The target is the ATP-dependent Clp protease adapter protein ClpS from Cyanophyceae.

Target sequence: MSTSISTIEKPSVSTVRKIAPRYRVLLHNDDFNSMEYVVEALIETVPSLTAPQAIDIMMQTHNTGIGLVIVCEMEHAEFYCEGLKGKGLTSTIEPEE

Starting minibinder sequence: DKELKKIAAKILRLLIKLYMFAYYLEKEVENSNDEDSKKEYKYLIDIIKEIIEILEELYQKVTKKIKASQ

Backbone model:
Amino acid sequence: MSTSISTIEKPSVSTVRKIAPRYRVLLHNDDFNSMEYVVEALIETVPSLTAPQAIDIMMQTHNTGIGLVIVCEMEHAEFYCEGLKGKGLTSTIEPEE
Amino acid sequence: DKELKKIAAKILRLLIKLYMFAYYLEKEVENSNDEDSKKEYKYLIDIIKEIIEILEELYQKVTKKIKASQ
Repeated sequence: MSTSISTIEKPSVSTVRKIAPRYRVLLHNDDFNSMEYVVEALIETVPSLTAPQAIDIMMQTHNTGIGLVIVCEMEHAEFYCEGLKGKGLTSTIEPEE
Repeated sequence: DKELKKIAAKILRLLIKLYMFAYYLEKEVENSNDEDSKKEYKYLIDIIKEIIEILEELYQKVTKKIKASQ
């Protein structure tokens, strides 16, 4: 890392670091994909998800129409969203705020 | 590899069914006023959770083996 000055920034109240915006990756219910396929797609696309977490997301999506997959920075959120779409699922991203 | 993927899919299908079953039994415990029925449901829930733990461990081992062969 050749831009070391930004990495030695003082952690003081007078210094404000820009925080990378966070995005919600959302999964929307569909009638075409089996529950097993949805869980497999989640685990394959988002490696940080465990099987229990993926099952919970699938059940939330099935029962309420929408499930929260993960919250992360924009580049990863776009990557996961496109990965889920590529597997035939309906996914969107939105700013966390 | 094909066979490992089939085994993983079967394990995952069982896990989904067991999670759903436990979920509905937990709702029955919350909604019941009958203490004998609650005890029976809690006993079943405990058994299901033990099976889930075993299957989750097996699923992790099978999927890890699949990834190592790719």

Every structure and effect described here comes from a computed prediction, not a measurement.

The first trial combines Y23D and E28L, both in the binder's first helix. For this variant, binding to the target probably improves, and it becomes the baseline, the best design so far. Asp23 rests against the target's Met59 as Tyr23 did, so that contact needs no aromatic ring. Position 28 has no lasting contact with the target as either glutamate or leucine. The contacts do not explain the gain, and neither replacement can be credited alone.

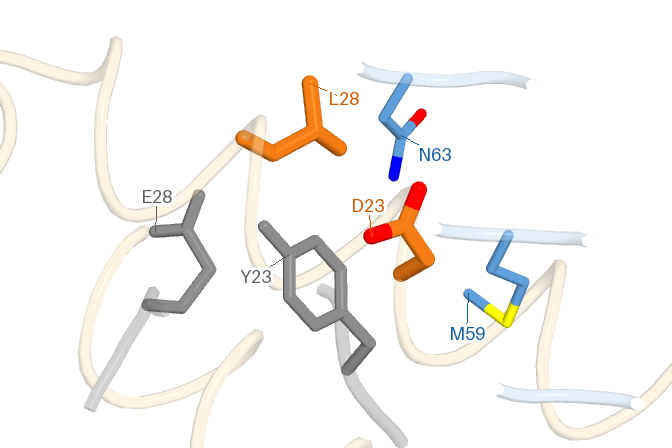
Y23D and E28L near the target's Met59 and Asn63, with old side chains in gray, new ones in orange and target residues in blue. The close-ups each come from a single predicted structure, whose polar contacts are dashed; the text counts only contacts that most of the models share.

The second trial pairs L12W in the first helix with E56N in the second. Carrying both, the complex appears far less stable than the baseline. Beforehand, the binder's Leu12 lies against the target's Val39 and Ile43, and its Glu56 against Pro52. Afterward, the binder cannot be placed reliably. Tryptophan may be too bulky for the leucine's site, but the two effects cannot be separated.

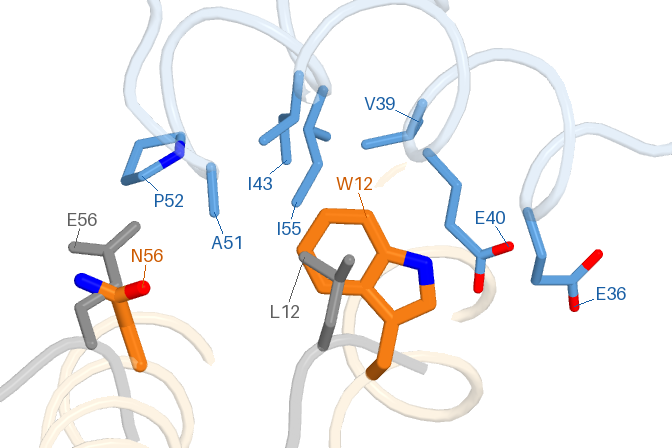
L12W and E56N with target residues including Val39, Ile43 and Pro52.

The third trial makes Y59A in the second helix. This probably leaves the binder holding the target less tightly. The binder's Tyr59 covers the target's Ala51, and with alanine in its place the docking becomes uncertain. A methyl group presumably cannot span the gap that the ring fills.

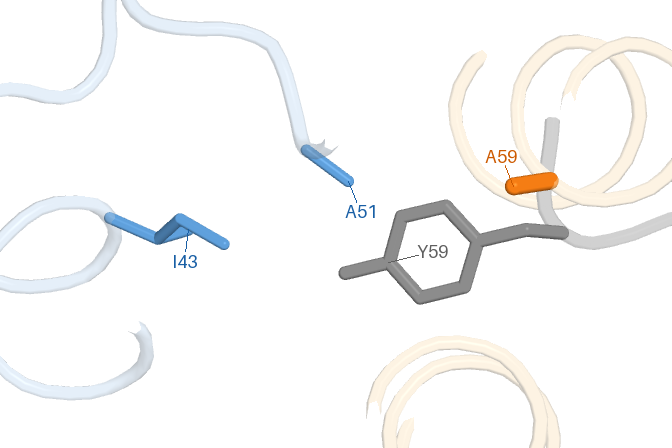
Y59A with the target's Ile43 and Ala51.

The fourth trial introduces K17I in the first helix. Relative to the baseline, the predicted interaction is about equally strong, and the replacement is not kept. The binder's Lys17 only grazes the target's Glu36, and isoleucine makes no consistent contact. Although the charges are complementary, this marginal pairing seems to contribute little.

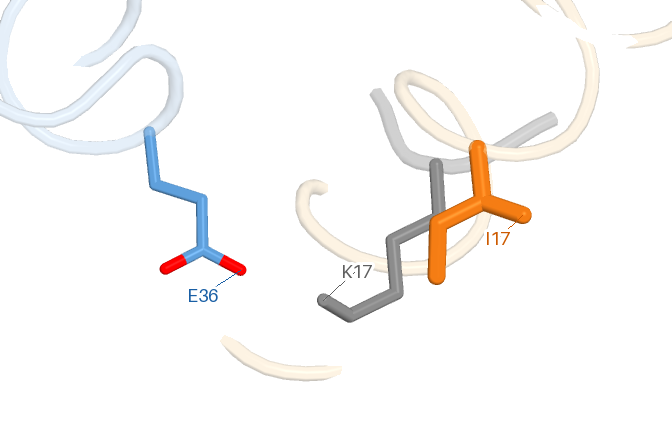
K17I with the target's Glu36.

The fifth trial tests E56V in the second helix. For this variant, binding probably improves greatly, and it becomes the baseline. The binder's Val56 meets the target's Pro52, just as the glutamate did. With the partner unchanged, one possible explanation is that a short side chain fits beside the proline ring more comfortably than a long one.

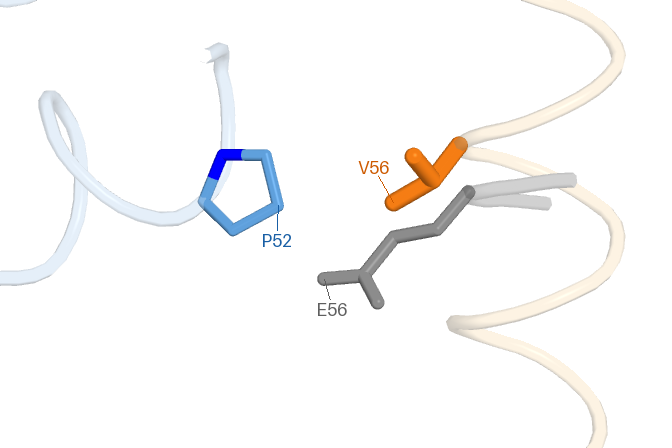
E56V with the target's Pro52.

The sixth trial places Y19W in the first helix. With it, the complex appears less stable than the baseline. The binder's Tyr19 touches the target's Pro52, Ile55 and Met59, while tryptophan retains only the first two. The larger, rigid ring system may fit this nonpolar surface less well.

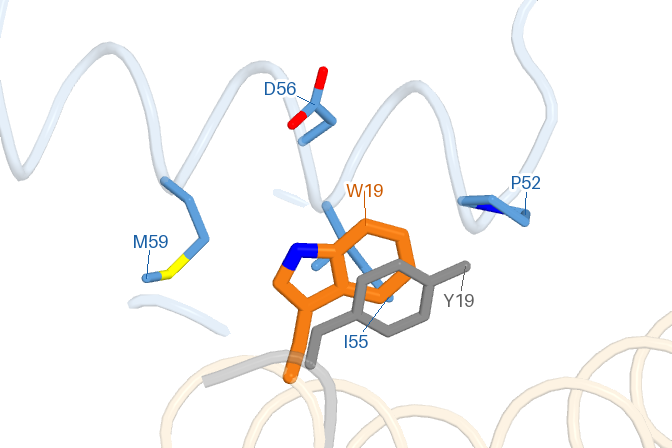
Y19W with the target's Pro52, Ile55, Asp56 and Met59.

The seventh trial makes Y19M at the same position. The binder probably holds the target more tightly, and methionine joins the baseline. Met19 lies against the target's Pro52 and Ile55 and gives up Met59, exactly as tryptophan did, so the contact partners cannot explain the opposite outcomes. A slender, flexible, nonpolar side chain may follow this surface better than either ring.

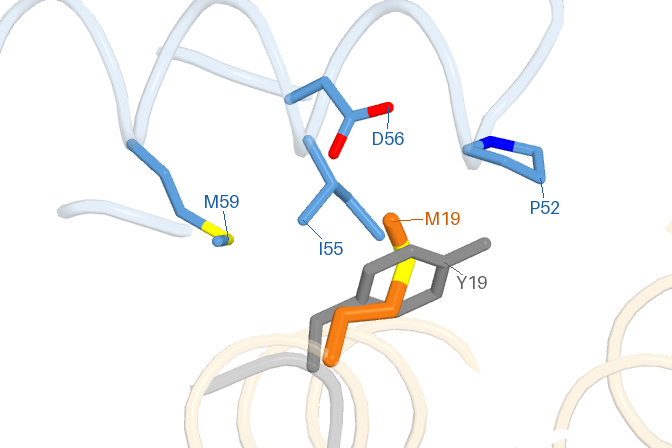
Y19M with the target's Pro52, Ile55, Asp56 and Met59.

The eighth trial joins L15I in the first helix with V56Y in the second. Together they make the predicted interaction much weaker than the baseline's. The binder's Leu15 originally brushes the target's Ile55, and Val56 sits against Pro52, but the variant has no dependable bound arrangement. Branching near the backbone at position 15 or added bulk at 56 could be responsible.

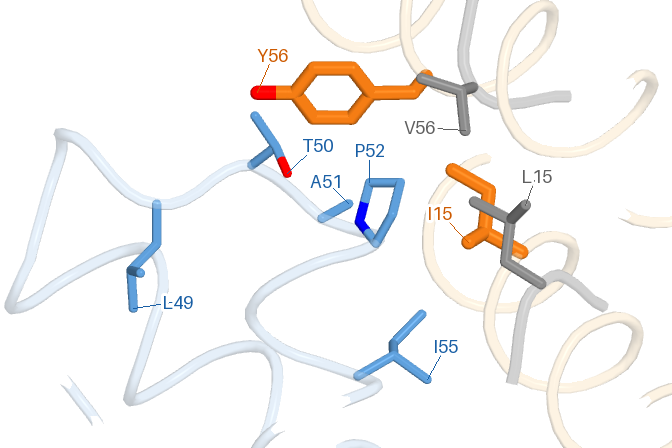
V56Y and L15I with target residues including Ala51, Pro52 and Ile55.

The ninth trial introduces M19R in the first helix. For this variant, binding probably deteriorates. The binder's Arg19 keeps the contact with the target's Ile55, reaches Met59 and forms a salt bridge with the target's Asp56, but it leaves Pro52. An exposed ion pair must compete with water, and this one apparently fails to repay the nonpolar packing that is lost.

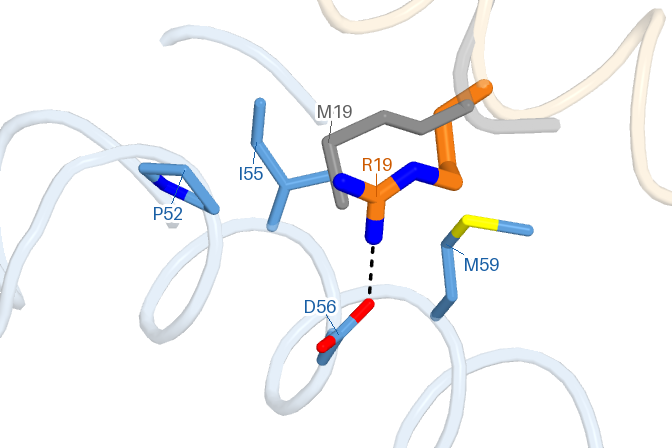
M19R with the target's Pro52, Ile55, Asp56 and Met59.

The tenth trial tests V56L in the second helix. Carrying this replacement, the complex appears less stable than the baseline. The binder's Leu56 still touches the target's Pro52, so extra hydrophobic surface is not enough here. Leucine, like glutamate, extends farther than valine, which supports a preference for short side chains.

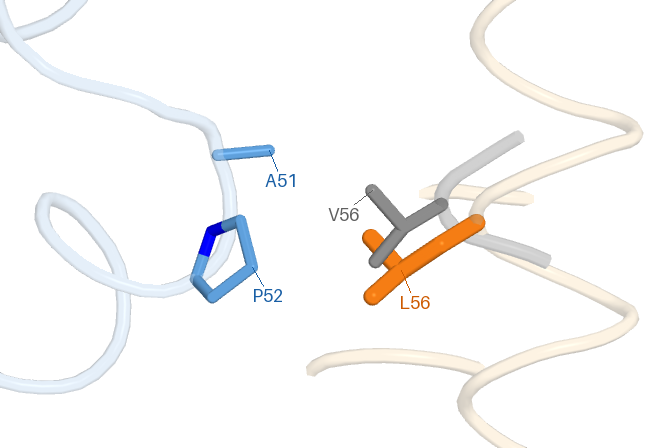
V56L with the target's Ala51 and Pro52.

The eleventh trial makes L15W in the first helix. It probably leaves the binder holding the target much less tightly. Where leucine only skims the target's Ile55, tryptophan presses against Ala51, Pro52 and Ile55. The binder's Leu12 gains contact with Ile55 and its Ile16 with Met58, but Met19 loses Pro52 and Asp23 loses the target's Met59. The large ring seems to act as a wedge, making its own contacts at the expense of those farther along the helix.

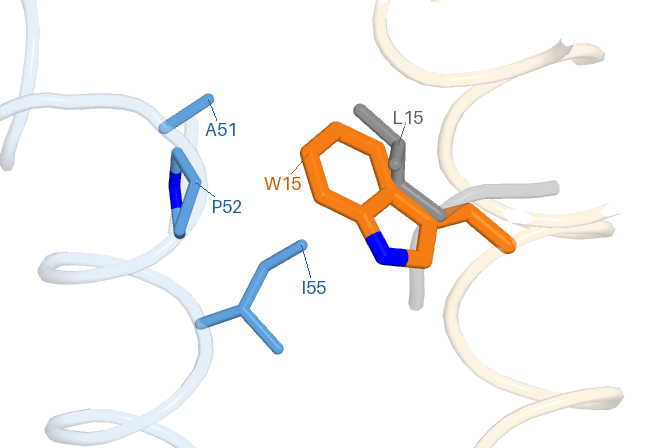
L15W with the target's Ala51, Pro52 and Ile55.

The twelfth trial introduces M19T in the first helix. Relative to the baseline, the predicted interaction is weaker. The binder's Thr19 touches the target's Ile55 and Met59 but, like arginine, misses Pro52. That shared loss suggests the proline contact matters, although tyrosine and tryptophan show that touching it is not sufficient.

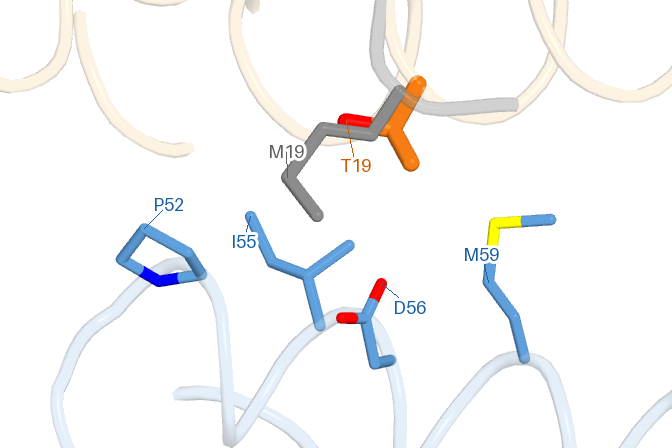
M19T with the target's Pro52, Ile55, Asp56 and Met59.

The thirteenth trial combines L15P in the first helix with Y59K in the second. For this variant, binding probably deteriorates sharply. The binder's Pro15 remains in marginal contact with the target's Ile55, while Lys59 trades the tyrosine's contact with Ala51 for a salt bridge with Glu40.

The binder also shifts on the target. Its Leu12 moves from Val39 to Glu36, Ile16 exchanges Ile55 for Met58, Met19 picks up Met59, and Met20 loses Met35. Proline tends to disrupt helices and lysine lacks tyrosine's broad packing face, so either could contribute.

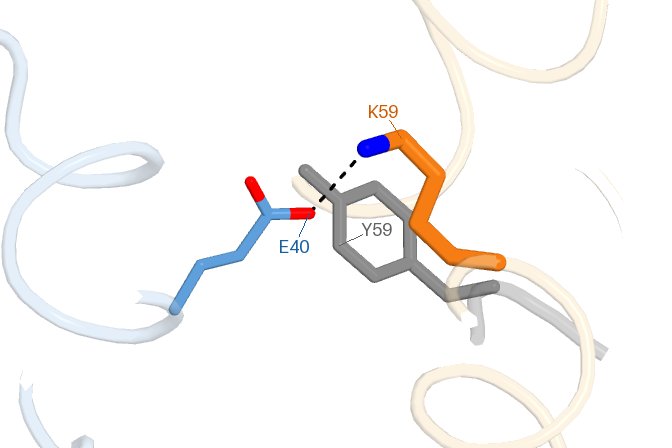
Y59K with the target's Glu40, the old binder laid onto the new pose.

The fourteenth trial tests L15I alone. With it, the complex appears far less stable than the baseline. The binder's Ile15 engages the target's Ile55 more fully than leucine does, but the neighboring Ile16 loses the target's Met35. Branching close to the backbone may disturb how the helix sits. This replacement alone could account for the large predicted loss in the eighth trial, leaving the effect of V56Y unknown.

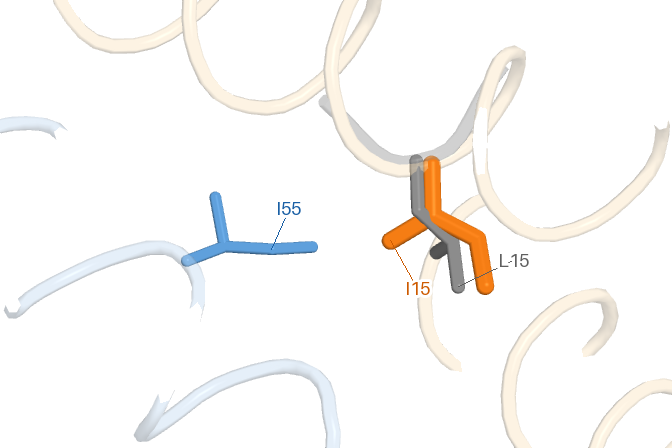
L15I with the target's Ile55.

The fifteenth trial pairs L12A and M20I, both in the first helix. They probably leave the binder holding the target far less tightly. In the baseline, Leu12 rests on the target's Val39 and Glu40, and Met20 on Met35 and Met59. The variant finds no well-defined position. Alanine removes nonpolar bulk and isoleucine offers less reach and flexibility than methionine, but their shares in the loss are unresolved.

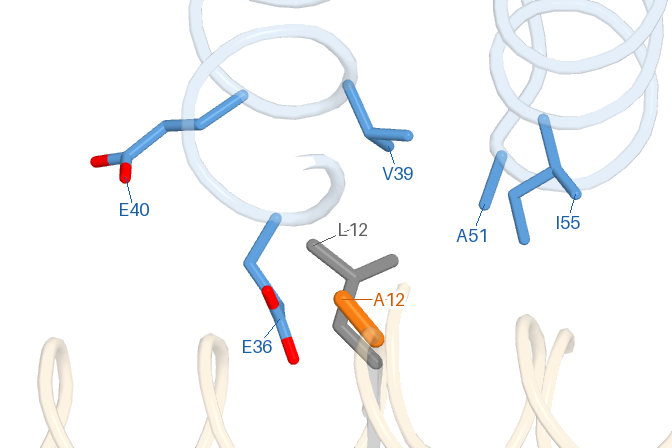
L12A with target residues including Val39 and Glu40.

The sixteenth trial makes V56D in the second helix. Relative to the baseline, the predicted interaction is stronger, and the replacement is kept. The binder's Asp56 touches the target's Pro52, as valine did, and the contacts do not reveal its advantage. Because aspartate and valine both fare better than glutamate and leucine, length seems to matter more here than charge or hydrophobicity.

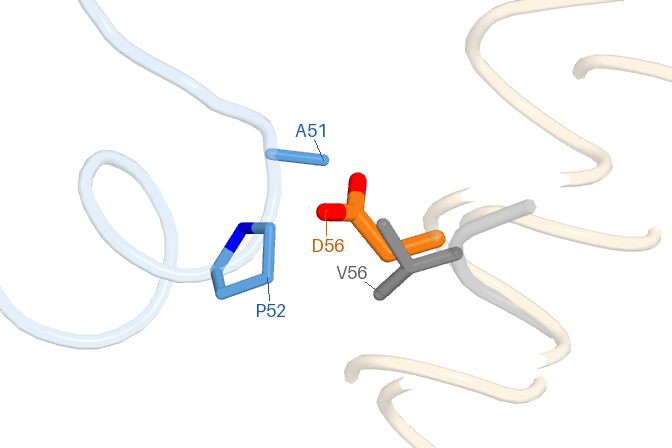
V56D with the target's Ala51 and Pro52.

This variant is the best design overall. It differs from the start by Y19M, Y23D, E28L and E56D, has a confidently modelled interface, and is predicted to bind much more strongly.

Final sequence: DKELKKIAAKILRLLIKLMMFADYLEKLVENSNDEDSKKEYKYLIDIIKEIIEILDELYQKVTKKIKASQ

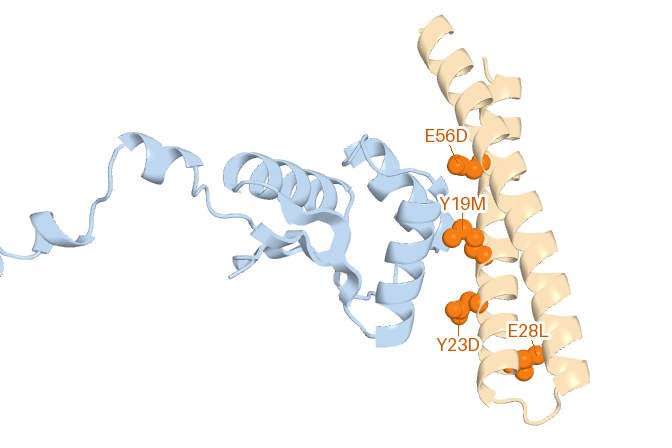
The whole final complex, with the target in pale blue, the binder in pale orange and the side chains that differ from the start as orange spheres.

The predictions favor a binder that lays nonpolar side chains from one helix across the target's helical surface. Leu12 covers the target's Val39 and Glu40, Ile16 meets Glu36, Val39 and Ile55, and Met20 meets Met35 and Met59. Beside them, the binder's Arg13 forms a salt bridge with Glu36, and Asp23 rests on Met59. These roles are read from the modelled structure, since none of these positions is varied alone.

The single replacements give firmer guidance. Position 19 favors flexible, nonpolar methionine against the target's Pro52 and Ile55, and position 15 favors leucine in light contact with Ile55. On the second helix, position 56 favors a short side chain beside Pro52, with aspartate the best of those tried, and position 59 favors tyrosine over alanine against the target's Ile43 and Ala51.

The predictions count against tryptophan or isoleucine at position 15, rings, arginine or threonine at 19, longer side chains at 56, and removal of the ring at 59. Neither new salt bridge comes with a predicted gain, and a closer contact at one position is a poor bargain when its neighbors lose theirs.